# Side-chain substitutions in a minibinder against RuvC

A methionine lies on a helix of the bacterial crossover junction endodeoxyribonuclease RuvC, with leucine and isoleucine nearby and lysines along the edge of the patch. This surface of the enzyme, which resolves Holliday junctions, is the target of an 85-residue helical minibinder. Every structure and binding verdict here comes from computation rather than experiment.

Target sequence: MILGIDPGVRKLGYALIKPDNTIVDAGILLQDQKSPTREDQFTRIIQIYDFFEKLIKKHKIQTMCMEKLFFTKFNQNNAEFVYGLRGTLMMLFLKHNIKIKELTPIEVKKYITGTGKAEKHLVQKMVMKIFGLQEMPEYNDAADALAMAYIANKIK

Starting binder sequence: SRAEYERAMEKTLAFFAGKSTLYTASQAVNIMVDALMPDASKKEKEERFLDAIGFVLSVKKRVVSGEQKAVTADDRAALDRILGQ

Backbone model:
């Protein structure tokens, strides 16, 4: 199976697909708290780790694809959290001998729509067409994770 | 131009045979939309792109599943109609 992960400050999108593009699981892990403390962020890292550790134990995952983040996307505090979370997840998947692939936002847009200049809305609509989804709001939030899983399934 | 359209159509048809990727097919469809609608708004071009690529993906699914043996002349003609040929 192929897993896509889109780690964000408030939302982490994930999508687990079979090689035939069947969606096994997809959704978001949401930070509920409006102004999370540092302790809340540490707790969130543990919760996300535990979620994916359970997912790894439940399913045979060969590849994980994660969005490559640009350094200036976040403020200092949010950048520290997101990069720390990425490092934590990379270690988790590497220790389970799961291959890691990375894609930039521009590469995702290019592979899905044929142009790196595409708006996020166009990527979302293409994901719905690729997976045969019709007006499922929960998949809009996981669209980038689905896109990465799809692309990772098609490239080496 | 017409020649640009025909080259892009050939690339789109290659996708059905498994000789190219979704990236190449999507790029080719964008070229065909731009060739037929050079003065259209970005939104209008995106809508036409989505209709065309949706059809392309549906044909690809039928060929891969074995529901359809290969791309037909009718599939090419339907794609031309969707693009406004």
């Amino acid at each position: 199976m192929i897993l896509g992960i889109d780690p964000g400050v408030r939302k982490l999108g994930y999508a687990l697909i079979k090689p035939d593009n069947t969606i096994v699981d997809a959704g978001i892990l949401l930070q509920d708290q409006k102004s999370p403390t540092r302790e809340d962020q540490f707790t969130r890292i543990i919760q996300i780790y535990d979620f994916f550790e359970k997912l790894i134990k439940k399913h045979k995952i060969q590849t994980m694809c994660m969005e490559k983040l640009f350094f200036t996307k976040f403020n200092q505090n949010n950048a520290e959290f997101v990069y720390g979370l990425r490092g934590t997840l990379m270690m988790l998947f590497l220790k389970h001998n799961i291959k890691i692939k990375e894609l930039t936002p521009i590469e995702v847009k290019k592979y899905i729509t044929g142009t790196g200049k595409a708006e996020k809305h166009l990527v979302q609509k293409m994901v719905m067409k690729i997976f045969g989804l019709q007006e499922m709001p929960e998949y809009n939030d996981a669209a980038d994770a689905l896109a990465m899983a799809y692309i990772a399934n098609k490239i080496k | 131009s017409r020649a640009e359209y025909e080259r892009a159509m050939e690339k789109t048809l290659a996708f059905f045979a498994g000789k190219s990727t979704l990236y190449t097919a999507s790029q080719a469809v964008n070229i065909m939309v731009d060739a037929l609608m050079p003065d259209a708004s970005k939104k209008e071009k995106e809508e036409r792109f989505l209709d065309a690529i949706g059809f392309v993906l549906s044909v690809k699914k039928r060929v891969v599943s074995g529901e359809q043996k290969a791309v037909t002349a009718d599939d090419r003609a339907a794609l031309d109609r969707i693009l406004g040929q």

That methionine, target Met126, initially meets binder Leu22 from helix 2 and Phe49, Leu50 and Ile53 from helix 3. Helix 2 also runs along the target from Lys110 to Gly114, while helix 3 reaches target Glu119 in a loop. Each mutant is compared with the parent, meaning the best design up to that point.

## Y23M

Y23M, in binder helix 2, is expected to help. Tyr23 lies against target Lys110, Tyr111 and Gly114. Methionine keeps the lysine and tyrosine contacts, and binder Gln27 now meets Gly114 instead. A slimmer, flexible side chain may let the helix settle more comfortably against this edge of the site. The mutant becomes the parent.

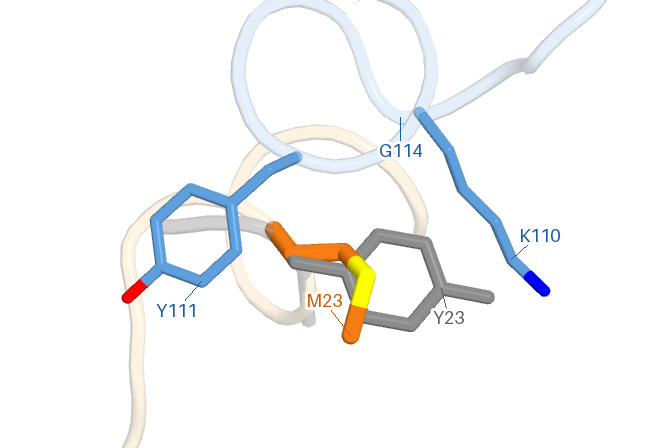
Y23M beside target Lys110, Tyr111 and Gly114, with the old side chain in gray, the new one in orange and target residues in blue. These views use one predicted model apiece and draw its polar contacts as dashes; the discussion ignores those that don't recur across predictions.

## E46M

E46M, in helix 3, is predicted to be severely damaging. In the parent, binder Glu46 forms a hydrogen bond with target His121. Methionine has a similar reach but lacks the carboxylate, so the loss of that bond is a plausible cause. The mutant cannot be placed reliably on the target, leaving its own contacts unknown, and the parent stays.

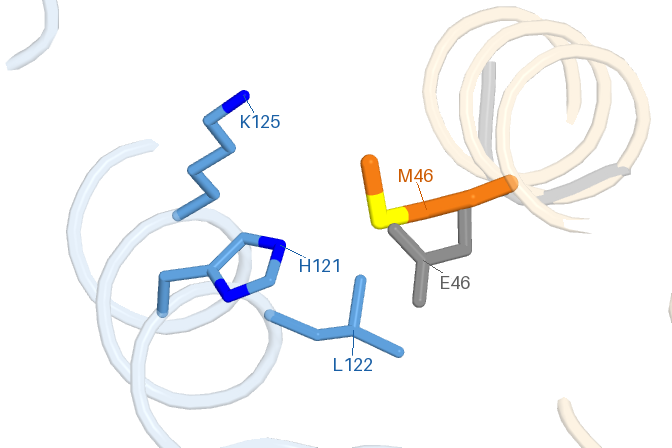
E46M with target His121, Leu122 and Lys125.

## L50K

The L50K mutant ranks far lower and is set aside. Binder Leu50, in helix 3, nestles among target Leu122, Lys125, Met126 and Lys129, while no dependable model of the complex emerges for Lys50. Leucine suits both the nonpolar residues and the hydrocarbon stems of the lysines. The substitution probably forces a charge into this greasy patch, close to charges of the same sign.

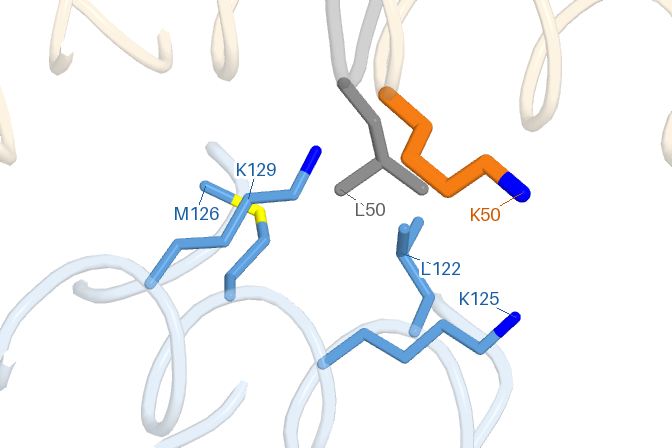
L50K with target Leu122, Lys125, Met126 and Lys129.

## M23L+E46D

M23L+E46D gives a poorer predicted binder, and neither substitution is kept. Binder Leu23 touches target Lys110 and Tyr111, as methionine does. Asp46, a methylene shorter than glutamate, rests against target Leu122 without the hydrogen bond to His121. Elsewhere, binder Lys42 trades its salt bridge with target Glu119 for simple contact, and binder Leu57 loses target Ile130. These changes hint that the shorter acid is responsible, but neither substitution is tested alone.

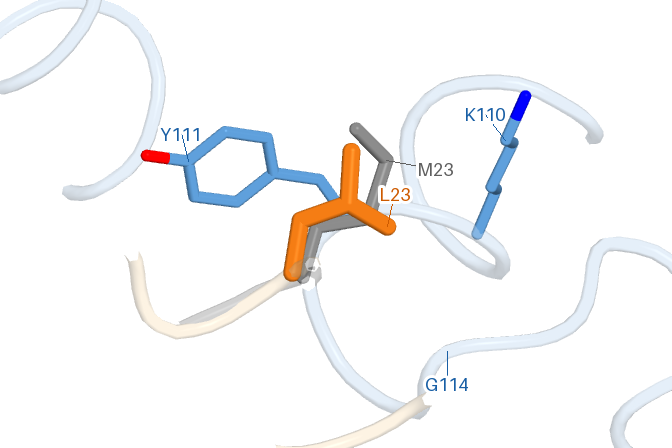
M23L with target Lys110, Tyr111 and Gly114.

## I53M

In helix 3, I53M is expected to enhance affinity. Both isoleucine and methionine contact target Met126, but in the mutant binder Leu22 also reaches target Ile112. Removing the branch next to the backbone may allow the neighboring helix to fit more closely. The new parent carries Y23M+I53M.

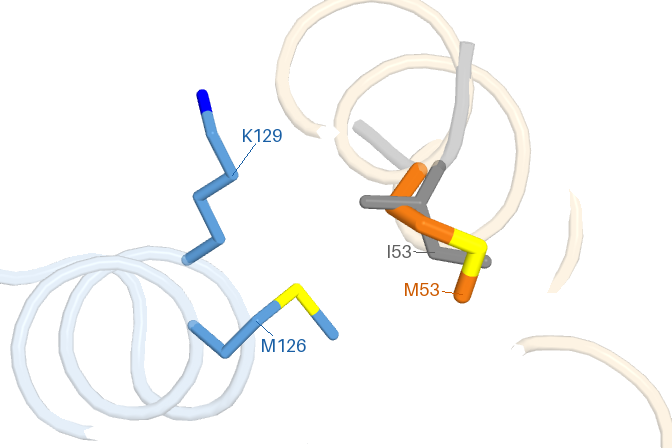
I53M with target Met126 and Lys129.

## F49E

F49E is expected to hurt badly. From binder helix 3, the ring of Phe49 spans target Thr113, Leu122 and Met126, linking the two stretches of chain that form the site. With glutamate there, the binder has no trustworthy bound arrangement. The likely cost is the loss of a broad nonpolar surface, together with the difficulty of stripping water from a carboxylate. Phenylalanine is retained.

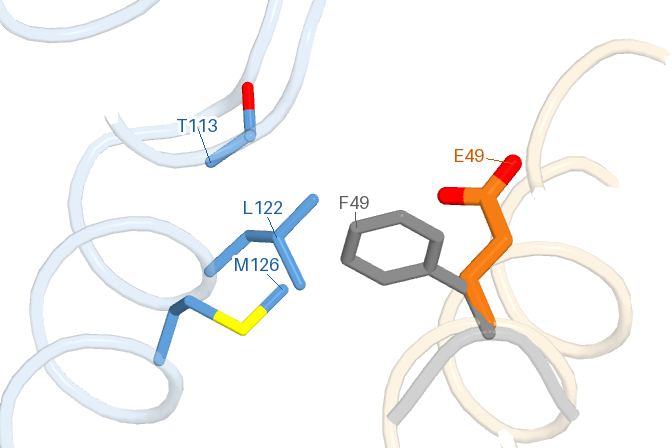
F49E with target Thr113, Leu122 and Met126.

## G54Y

With G54Y in helix 3, the design ranks lower. Binder Gly54 only grazes target Lys129, whereas tyrosine leans against it. Binder Ser58 gains a hydrogen bond to that lysine and binder Leu57 reaches target Met126, but binder Leu50 loses its contact with Lys129. The ring may displace the lysine from a more useful position, so added contacts need not mean a better fit. The parent is unchanged.

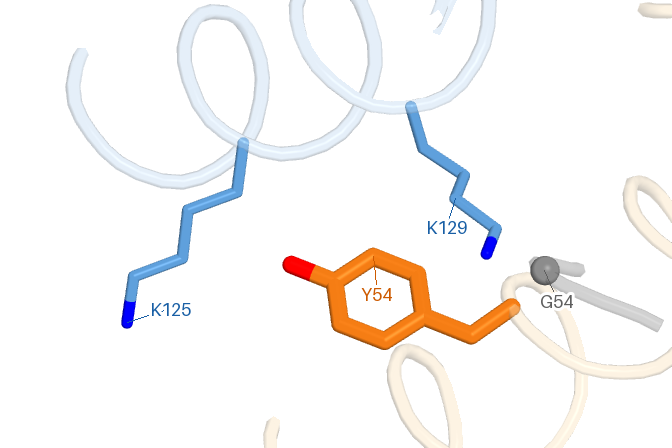
G54Y with target Lys125 and Lys129.

## K60H+G84N

K60H+G84N is predicted to be advantageous, and both substitutions join the parent. Neither binder position 60 in helix 3 nor position 84 in helix 4 makes lasting contact with the target, before or after. At the interface, binder Lys42 adds close contact to its salt bridge with target Glu119. The contacts do not explain how these substitutions help, and neither can be credited separately.

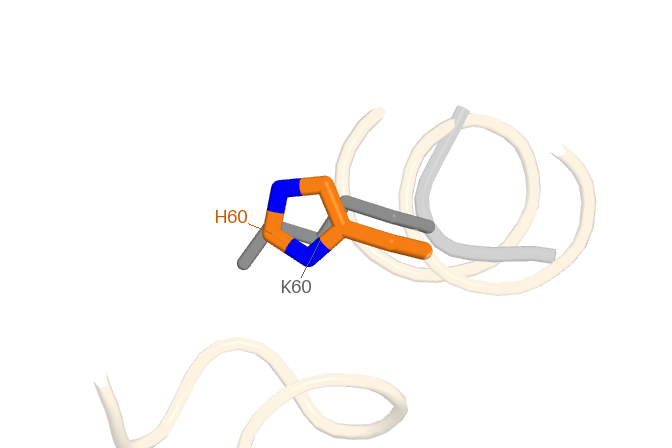
K60H, with no target residue near enough to be drawn.

## M23Y+F49Y

M23Y+F49Y is expected to reduce affinity sharply. Binder Tyr23 regains target Gly114 alongside Lys110 and Tyr111. Tyr49 keeps the contacts of phenylalanine and adds a hydrogen bond to the backbone of target Thr113, while binder Lys42 loses its close fit against target Glu119. Tyrosine at 23 has already ranked below methionine, and the hydroxyl at 49 may cost more to bury than its bond repays, though their shares cannot be separated. Both are discarded.

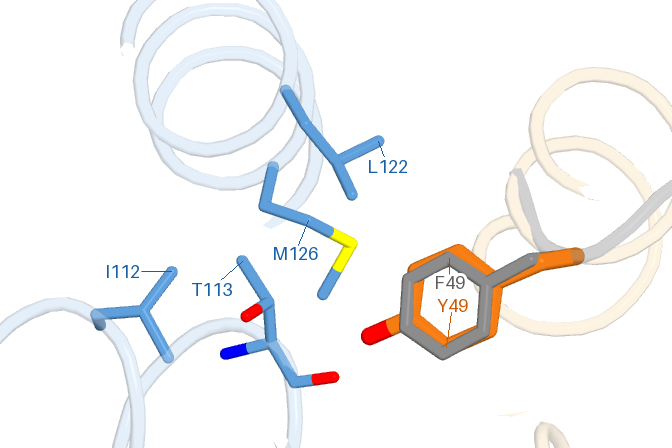
F49Y with target Ile112, Thr113, Leu122 and Met126.

## K42R+M53S

K42R+M53S, both in helix 3, is predicted to be tolerated, ranking about level with the parent. Binder Arg42 preserves the contact and salt bridge with target Glu119, as suits another long, positive side chain. Ser53 still touches target Met126, and binder Met23 gains a backbone-to-backbone hydrogen bond with target Tyr111. Bulk at 53 therefore seems dispensable, unless the substitutions offset each other. The parent stays.

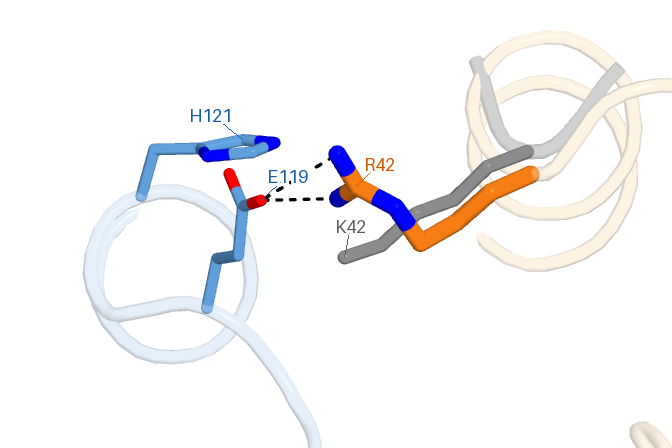
K42R with target Glu119 and His121.

## M23V+F49I

The M23V+F49I mutant is a much poorer predicted binder and is dropped. Binder Val23 retains target Lys110 and Tyr111, but Ile49 holds none of the ring's contacts with target Thr113, Leu122 and Met126. Binder Leu22 and Ser26 let go of target Ile112. Meanwhile, binder Lys42 hydrogen-bonds to the backbone of target Lys117, and binder Glu46 meets target Glu119 and bonds to its backbone. The pattern suggests that the binder shifts when the ring's space is left unfilled, although valine may contribute.

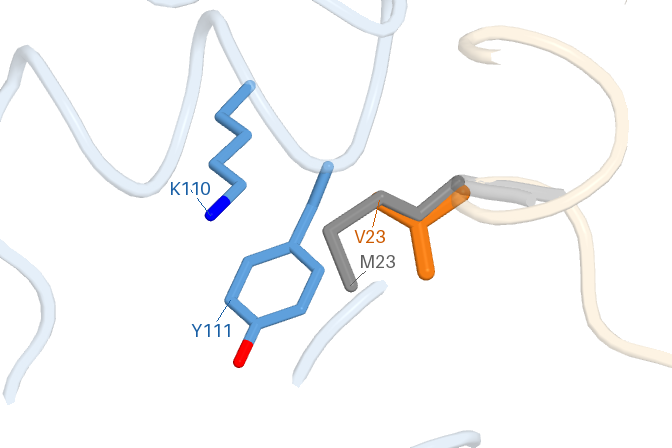
M23V with target Lys110 and Tyr111.

## L13K

L13K leaves predicted binding essentially unchanged. The position lies in binder helix 1, where neither leucine nor lysine consistently meets the target. A charge is presumably easy to accommodate away from the interface, but it brings no gain and is not carried forward.

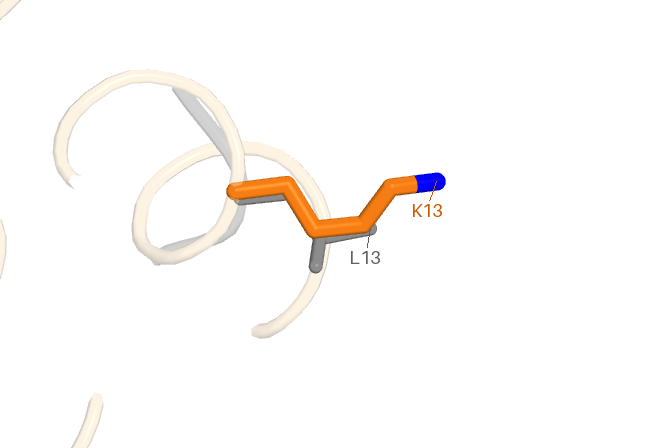
L13K, with no target residue close enough to appear.

## N30S

N30S, in helix 2, is expected to hurt. Binder Asn30 hydrogen-bonds to the backbone of target Thr113, whereas serine, probably too short to bridge the gap, finds no steady partner. Binder Met23 gains a backbone hydrogen bond with target Tyr111, but binder Lys42 sits less closely against target Glu119. Polarity alone appears insufficient here, and the parent keeps asparagine.

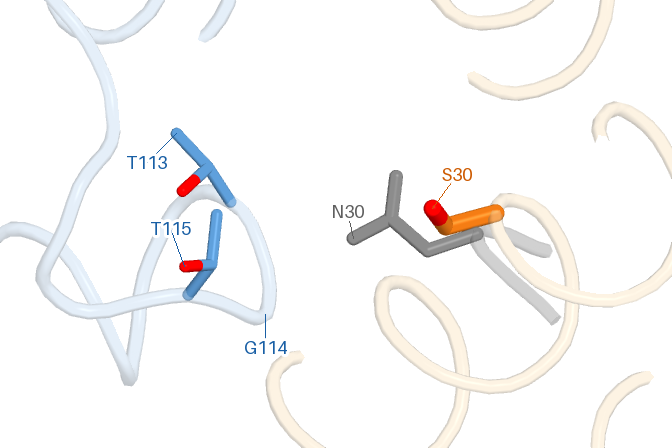
N30S with target Thr113, Gly114 and Thr115.

## E46W

E46W ranks far lower than the parent. Binder Glu46 hydrogen-bonds to target His121 and touches Leu122. Tryptophan spreads over target Glu119, His121 and Leu122 without that bond, and binder Lys42 loses both its contact and its salt bridge with Glu119. As with methionine, nonpolar surface seems a poor exchange for the carboxylate, and the large ring may also crowd out the neighboring ion pair. Glutamate remains.

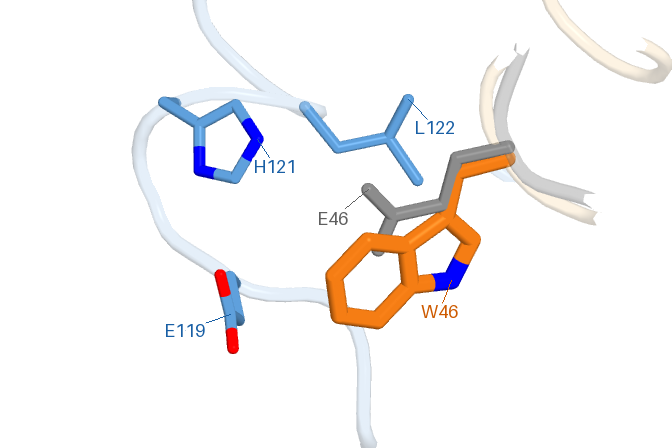
E46W with target Glu119, His121 and Leu122.

## G54E

G54E is expected neither to help nor to hurt appreciably. Where binder Gly54 hardly reaches target Lys129, glutamate lies against it and forms a salt bridge. Unlike tyrosine, it leaves the contacts of binder Leu50 intact. An ion pair at the rim competes with water, which may explain the lack of benefit. The substitution is not adopted.

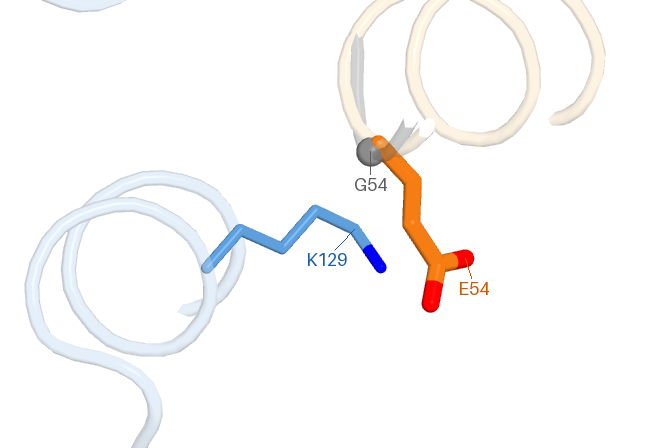
G54E with target Lys129.

## S26A

S26A, in helix 2, is predicted to be tolerated, with no clear change in rank. Alanine keeps the contact with target Thr113 but gives up serine's hydrogen bond to the backbone of target Ile112. That bond apparently contributes little, perhaps because it only repays the cost of removing water from the hydroxyl. The parent retains serine.

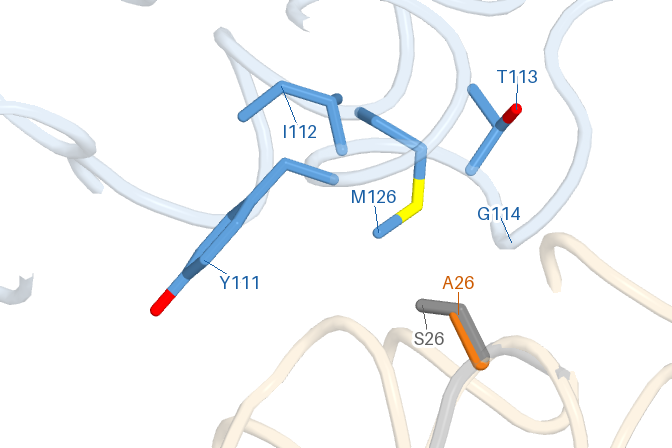
S26A with target Tyr111, Ile112, Thr113, Gly114 and Met126.

## Y23M+I53M+K60H+G84N

The best design overall carries Y23M+I53M+K60H+G84N. It ranks far higher than the starting binder, and its interface is predicted with confidence.

Final binder sequence: SRAEYERAMEKTLAFFAGKSTLMTASQAVNIMVDALMPDASKKEKEERFLDAMGFVLSVHKRVVSGEQKAVTADDRAALDRILNQ

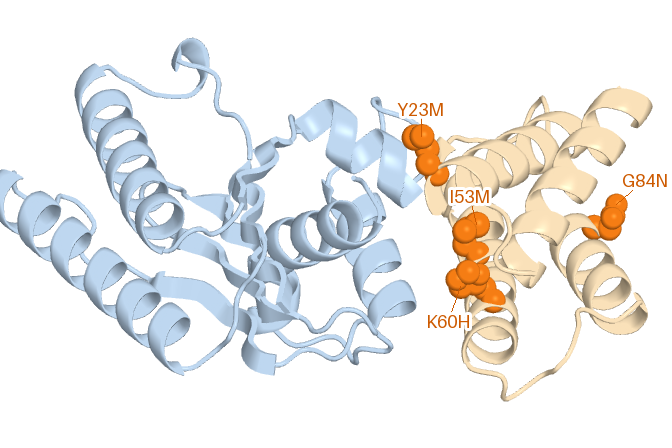
The whole final complex, with the target in pale blue, the binder in pale orange and side chains that differ from the start as orange spheres.

## What RuvC wants from a binder

The predictions favor a nonpolar center, with binder Phe49 and Leu50 covering target Leu122 and Met126. Binder Leu22 and Leu57 extend this surface toward target Ile130, though neither is varied. Methionine is preferred to tyrosine at binder position 23, beside target Lys110 and Tyr111, and to isoleucine at 53, where serine may also serve.

Around that center, they favor polar side chains of suitable reach: binder Glu46 for target His121, binder Asn30 for the backbone of target Thr113, and lysine or perhaps arginine at 42 for target Glu119. Binder position 26 accepts serine or alanine, and 54 accepts glycine or glutamate. Binder His60 and Asn84 are favored as a pair, for reasons the contacts leave unclear.

The predictions argue against charge in the nonpolar center, hydrophobic replacements for Glu46, shortening Asn30 to serine and a bulky ring at 54. Every mutant that replaces Phe49, alone or with another substitution, ranks far lower, so phenylalanine is the best-supported choice there.